# Side-chain replacements in a nanobody against a DUF4180 protein

The target was a DUF4180 domain-containing protein from Chloroflexota.

Target sequence: MNYTLISTGNRSFLACSPDGPDSRVQSERDALDLVAACGENGTENLLLPAGCLNEDFFRLSTGLAGAILLKFSNYHIRCALVLSSEQAHRGRFAELVLEANRRNRELHFFTRSAEAERWLIDEGG

Starting nanobody, numbered sequentially along the chain: QLQLVESGGGLVQAGGSMRLSCAASRNIDGALTGWHRQAPGKQRELVAKINNGGTRYADSVKGRFTISRDNTKNTVYLQMNSLKVEDTAVYYCAALDYSNKEEYWGQGTQVTVSS

All structures and binding effects came from computation, not measurement.

## Alanine 58 to glycine

With binder alanine 58 changed to glycine, predicted binding was maintained. Ala58, in CDR2, had only grazed target His76, and glycine made no lasting contact, so the methyl group apparently contributed little. The starting design was retained.

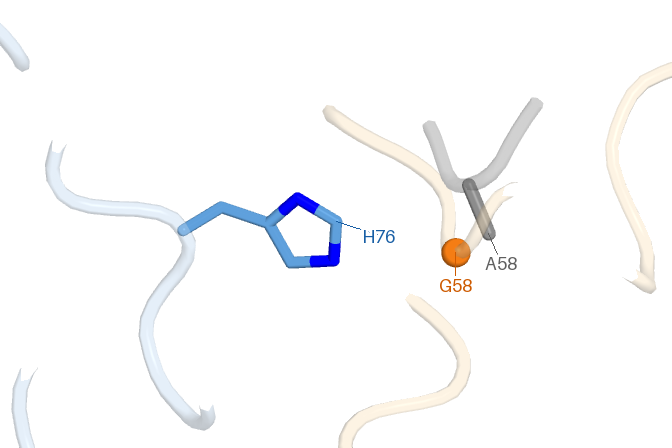
Alanine 58 to glycine near target His76, with the old side chain gray, the new residue orange and the target blue. Each close-up shows one of several predicted models, with close polar atoms joined by dashes; the description keeps to bonds found in a majority of the models.

## Asparagine 100 to glutamine

With glutamine in place of binder asparagine 100, modelled binding appeared unaffected. This CDR3 position lost its backbone hydrogen bond to target Arg29, but binder Lys101 formed one instead, possibly compensating. The replacement was not kept.

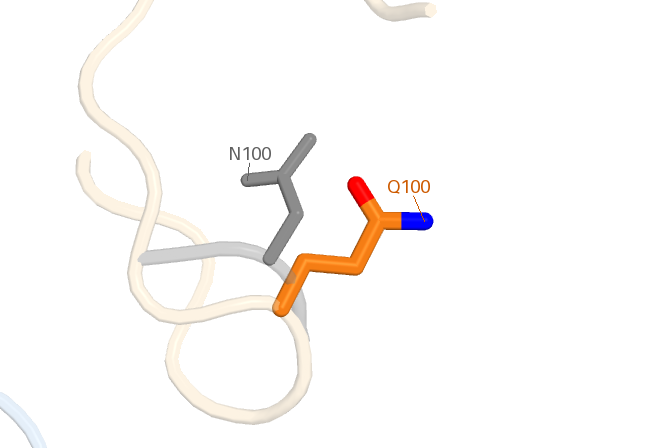
Asparagine 100 to glutamine, with no target residue near enough to draw.

## Lysine 49 to arginine and tyrosine 98 to phenylalanine

When lysine 49 became arginine and tyrosine 98 became phenylalanine, the nanobody was predicted to bind less strongly. In CDR2, Lys49 had formed a salt bridge with target Glu44 and hydrogen-bonded to the backbone of target Tyr75. In CDR3, Tyr98 had rested on target Ala36, Gly39 and Glu40. The variant could not be placed reliably and was dropped, with neither replacement singled out.

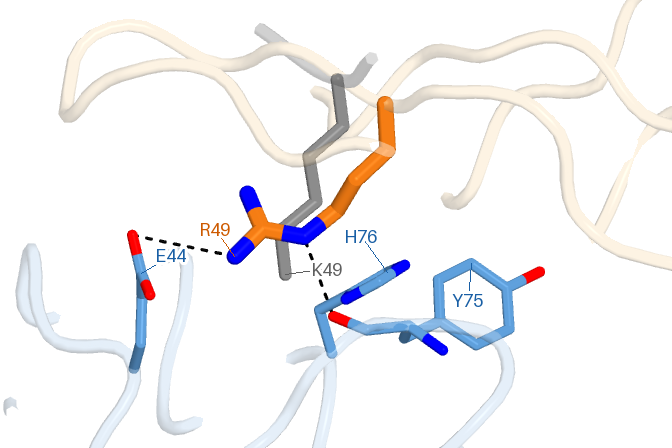
Lysine 49 to arginine beside target Glu44, Tyr75 and His76.

## Glutamate 103 to isoleucine

Against the best design so far, the glutamate 103 to isoleucine variant ranked lower for predicted binding and was discarded. Glu103, in CDR3, had made a salt bridge with target Lys71 and a hydrogen bond to target Tyr75. Isoleucine can form neither, a plausible cause, although the variant's placement was uncertain.

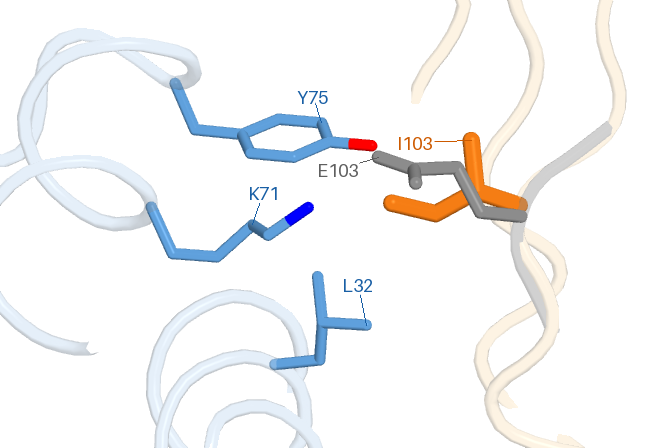
Glutamate 103 to isoleucine, overlaid on the earlier pose, with target Leu32, Lys71 and Tyr75.

## Alanine 58 to tyrosine and lysine 101 to arginine

Carrying alanine 58 to tyrosine and lysine 101 to arginine, the nanobody was predicted to be a stronger binder and became the best design so far. Binder Tyr58 lay against target Glu44 and His76, hydrogen-bonding to the glutamate.

In CDR3, Lys101 had simply leaned on target Asp33. Arginine added hydrogen bonds to that residue's backbone and to target Tyr3, contact with target Ala36, and a salt bridge with target Glu40. Its broad guanidinium group probably suited this acidic patch, but the round did not separate the two replacements.

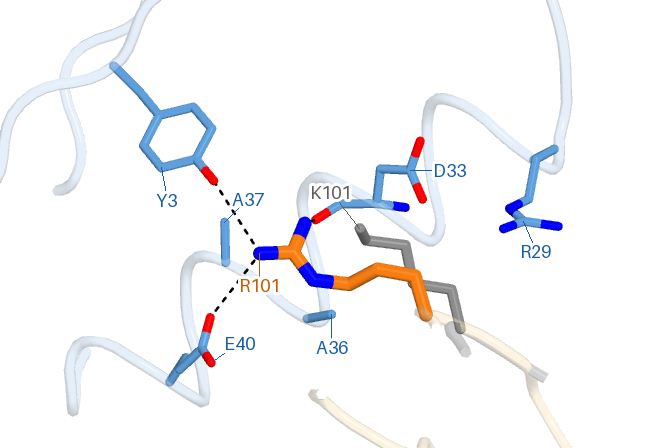
Lysine 101 to arginine among target Tyr3, Asp33, Ala36 and Glu40.

## Asparagine 51 to leucine and leucine 96 to isoleucine

The computed effect of asparagine 51 to leucine with leucine 96 to isoleucine was unfavorable, and neither was kept. In CDR2, Leu51 still touched target Gly39 but could not donate asparagine's hydrogen bond to its backbone. In CDR3, Ile96 traded target Ala36 for target Leu32 and Tyr75. Binder Arg101 also moved its salt bridge from target Glu40 to Asp33. Either replacement could have been responsible.

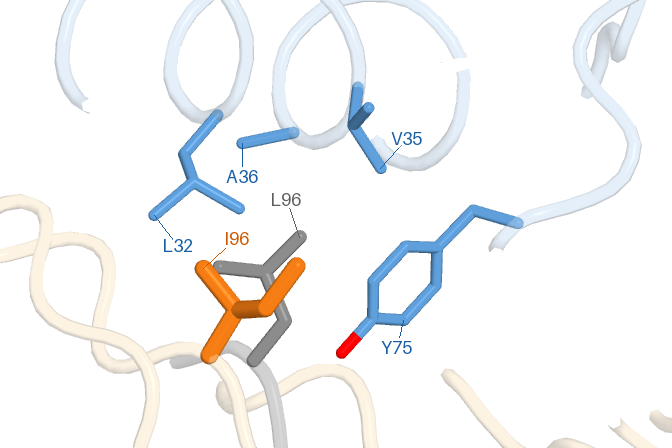
Leucine 96 to isoleucine beside target Leu32, Val35, Ala36 and Tyr75.

## Tyrosine 98 to leucine and glutamate 103 to tyrosine

With tyrosine 98 to leucine and glutamate 103 to tyrosine applied to the binder, predicted binding was greatly reduced. The pair removed the ring covering target Ala36, Gly39 and Glu40 and the charge facing target Lys71. Both losses may have mattered, but no dependable complex emerged, and the pair was rejected.

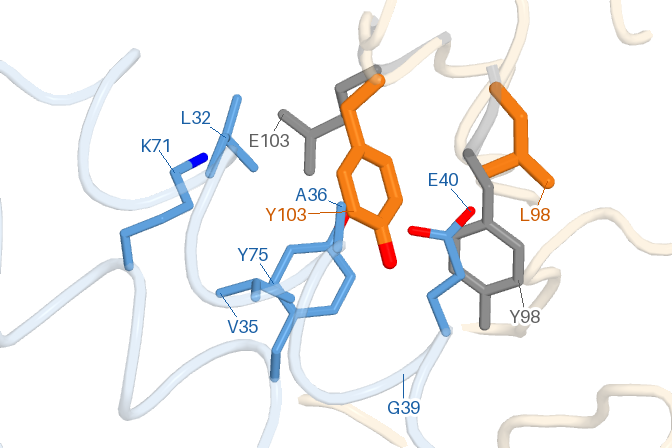
Tyrosine 98 to leucine and glutamate 103 to tyrosine, overlaid on the earlier pose, with target Ala36, Glu40, Lys71 and Tyr75.

## Leucine 96 to phenylalanine

With phenylalanine in place of binder leucine 96, modelled binding appeared diminished. The ring kept target Val35 and Ala36 and reached target Leu32 and Tyr75. However, binder His36 and Leu46 lost contact with that tyrosine, and binder Asn51 lost its bond to target Gly39. The added bulk may have unsettled the surrounding interface, and leucine stayed.

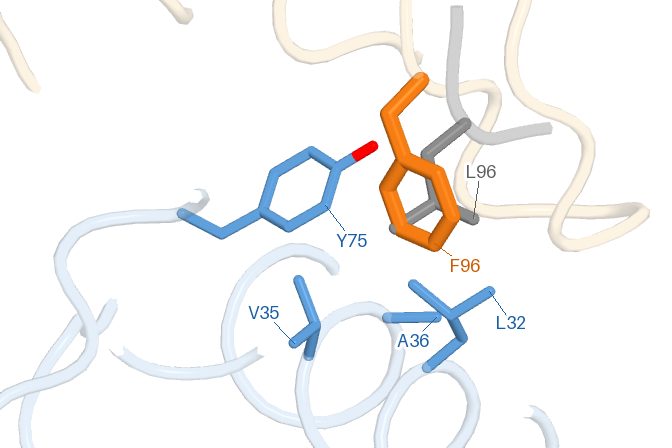
Leucine 96 to phenylalanine beside target Leu32, Val35, Ala36 and Tyr75.

## Arginine 101 to tyrosine and glutamate 103 to methionine

When arginine 101 became tyrosine and glutamate 103 became methionine, the nanobody was predicted to bind far less strongly. Neutral side chains could not preserve the salt bridges to target Glu40 and Lys71, which probably contributed. The variant had no trustworthy binding geometry and was set aside.

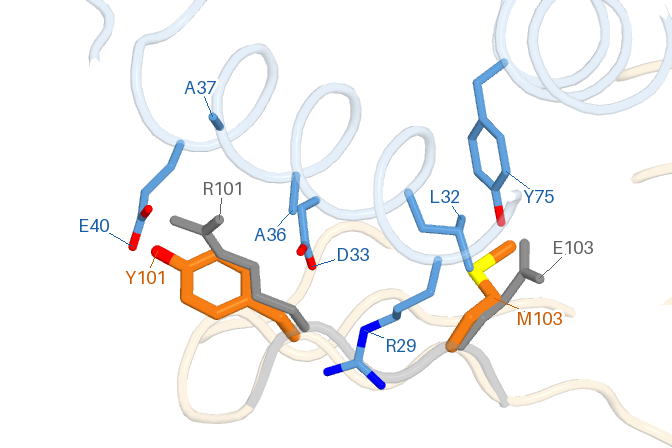
Arginine 101 to tyrosine and glutamate 103 to methionine, overlaid on the earlier pose, with target Asp33, Glu40 and Tyr75.

## Arginine 56 to histidine

Compared with the best design so far, the arginine 56 to histidine variant ranked lower for predicted binding. In CDR2, Arg56 had lain against target Glu44 in a salt bridge. The shorter, mostly neutral histidine offered only a hydrogen bond, and binder Tyr58 lost its own bond to that glutamate. A long, positive side chain seemed preferable, and arginine remained.

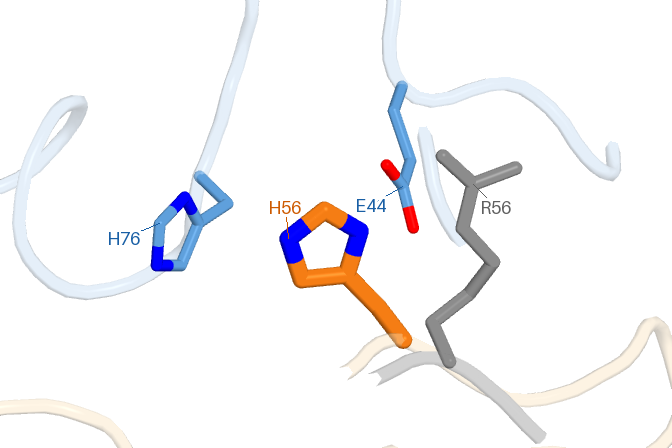
Arginine 56 to histidine near target Glu44 and His76.

## Glycine 53 to tyrosine

Carrying glycine 53 to tyrosine, the nanobody was expected to bind more strongly than the best design so far. Gly53, in CDR2, had made no persistent contact. Tyrosine hydrogen-bonded to the backbone of target Glu40 and settled against target Asn41 and Gly42, apparently extending the interface over the end of the helix. It was carried forward.

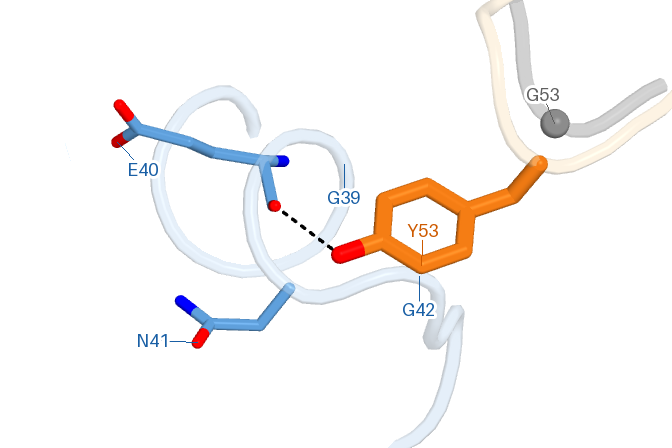
Glycine 53 to tyrosine beside target Gly39, Glu40, Asn41 and Gly42.

## Glycine 30 to asparagine

The computed effect of glycine 30 to asparagine was favorable, and the replacement was adopted. Gly30, in CDR1, had no stable contact, and asparagine only brushed target Glu40. The contacts did not explain the gain.

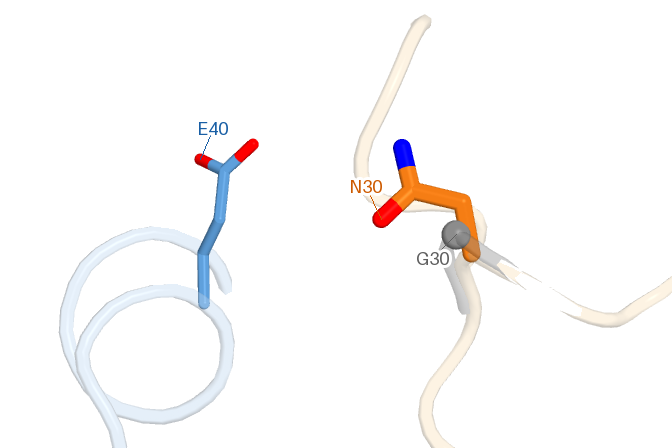
Glycine 30 to asparagine near target Glu40.

## Tyrosine 58 to histidine

With binder tyrosine 58 changed to histidine, predicted binding was reduced. Tyrosine had rested against target His76, which the smaller ring scarcely reached. This suggested that the larger ring contributed in its own right, and it was retained.

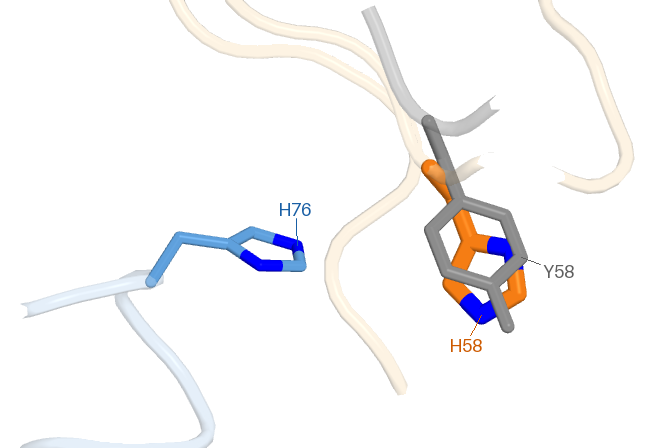
Tyrosine 58 to histidine near target His76.

## Glutamate 102 to aspartate

With aspartate in place of binder glutamate 102, modelled binding appeared unchanged. Both acids formed a salt bridge from CDR3 to target Arg29, so the shorter reach seemed tolerable, although binder Arg101 lost its backbone bond to that residue. Glutamate was kept.

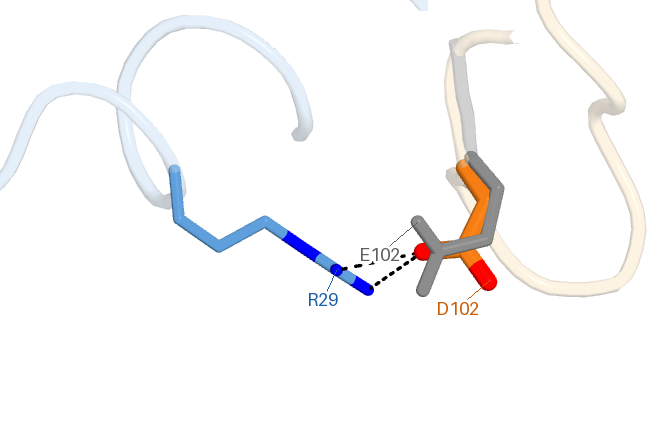
Glutamate 102 to aspartate beside target Arg29.

## Tyrosine 98 to tryptophan

When tyrosine 98 became tryptophan, the nanobody was predicted to bind far less strongly. Tyrosine had fitted against the target helix at Ala36, Gly39 and Glu40. The indole's shape may not have matched that surface, though no reliable complex was available to show this. Tyrosine stayed.

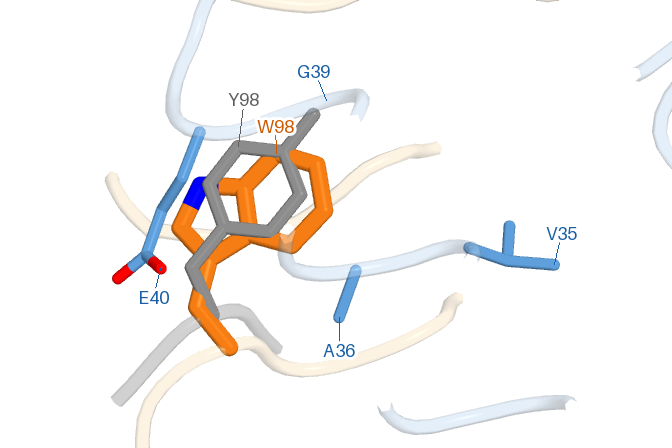
Tyrosine 98 to tryptophan with target Val35, Ala36, Gly39 and Glu40.

## Leucine 32 to phenylalanine and arginine 56 to glutamate

Against the best design so far, the binder with leucine 32 to phenylalanine and arginine 56 to glutamate ranked far lower for predicted binding and was dropped. In CDR1, Phe32 preserved leucine's contact with target Tyr75. Binder Glu56 lost the salt bridge to target Glu44, and binder Asn51 lost its bond to target Gly39. Charge reversal was a plausible cause, consistent with the histidine result at binder position 56, but it was not tested alone.

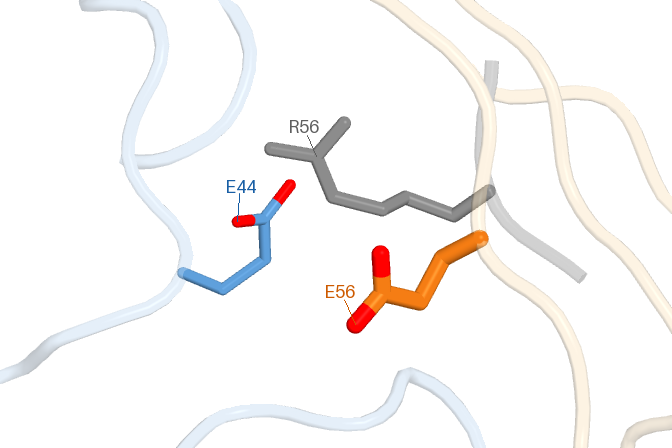
Arginine 56 to glutamate near target Glu44.

## Tyrosine 53 to arginine

Carrying tyrosine 53 to arginine, the nanobody was predicted to be a weaker binder, so tyrosine was retained. Arginine reproduced the hydrogen bond to the target Glu40 backbone and the contacts with target Asn41 and Gly42. Binder Arg101 lost touch with target Ala37, but the contacts offered no clear explanation.

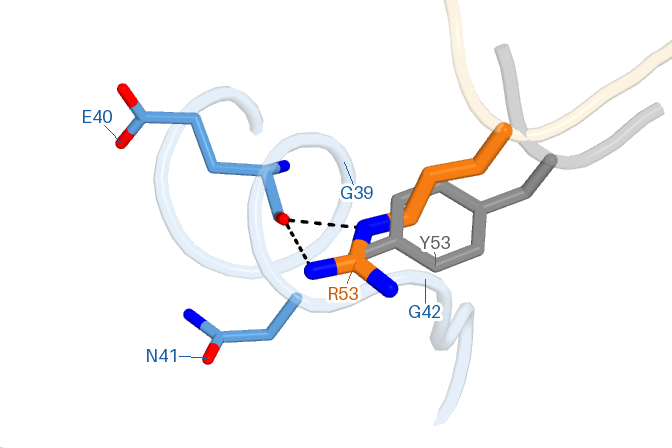
Tyrosine 53 to arginine beside target Gly39, Glu40, Asn41 and Gly42.

## Tyrosine 58 to serine and arginine 101 to glutamate

The computed effect of tyrosine 58 to serine with arginine 101 to glutamate was strongly unfavorable, and neither was adopted. Binder Ser58 no longer reached target His76. Binder Glu101 gave up arginine's hydrogen bonds and salt bridge and put a negative charge beside target Asp33. Repulsion and lost packing may both have contributed, despite new contacts from binder Arg56 to target His76 and Glu106.

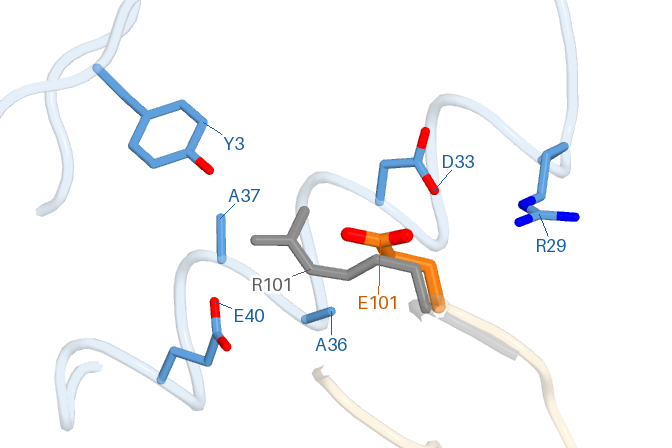
Arginine 101 to glutamate among target Tyr3, Arg29, Asp33 and Glu40.

## The combined replacements

The best design overall carried glycine 30 to asparagine, glycine 53 to tyrosine, alanine 58 to tyrosine and lysine 101 to arginine. It ranked far above the start for predicted binding, and its interface was modelled with confidence.

Final sequence: QLQLVESGGGLVQAGGSMRLSCAASRNIDNALTGWHRQAPGKQRELVAKINNYGTRYYDSVKGRFTISRDNTKNTVYLQMNSLKVEDTAVYYCAALDYSNREEYWGQGTQVTVSS

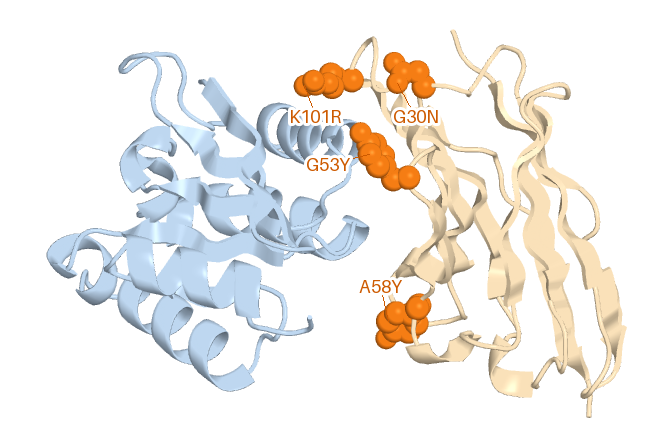
The whole final complex, with the target pale blue, the binder pale orange and side chains differing from the start as orange spheres.

The predictions favored complementary charges: binder Arg101 at target Asp33 and Glu40, binder Lys49 and Arg56 at target Glu44, binder Glu103 at target Lys71, and either acid at binder position 102 facing target Arg29. They also favored binder Leu96 and Tyr98 along the target helix around Ala36, binder Tyr53 at its end, and binder Tyr58 against target His76. Binder Asn51 supplied a hydrogen bond to the target backbone, while binder Asn30 helped for unclear reasons.

The changes to avoid in the binder, on these predictions, were larger side chains at 96 or 98, a smaller ring at 58, arginine at 53, and loss of charge at 56 or 103. Removing or reversing the charge at 101 was also disfavored, although this was tested only alongside other replacements.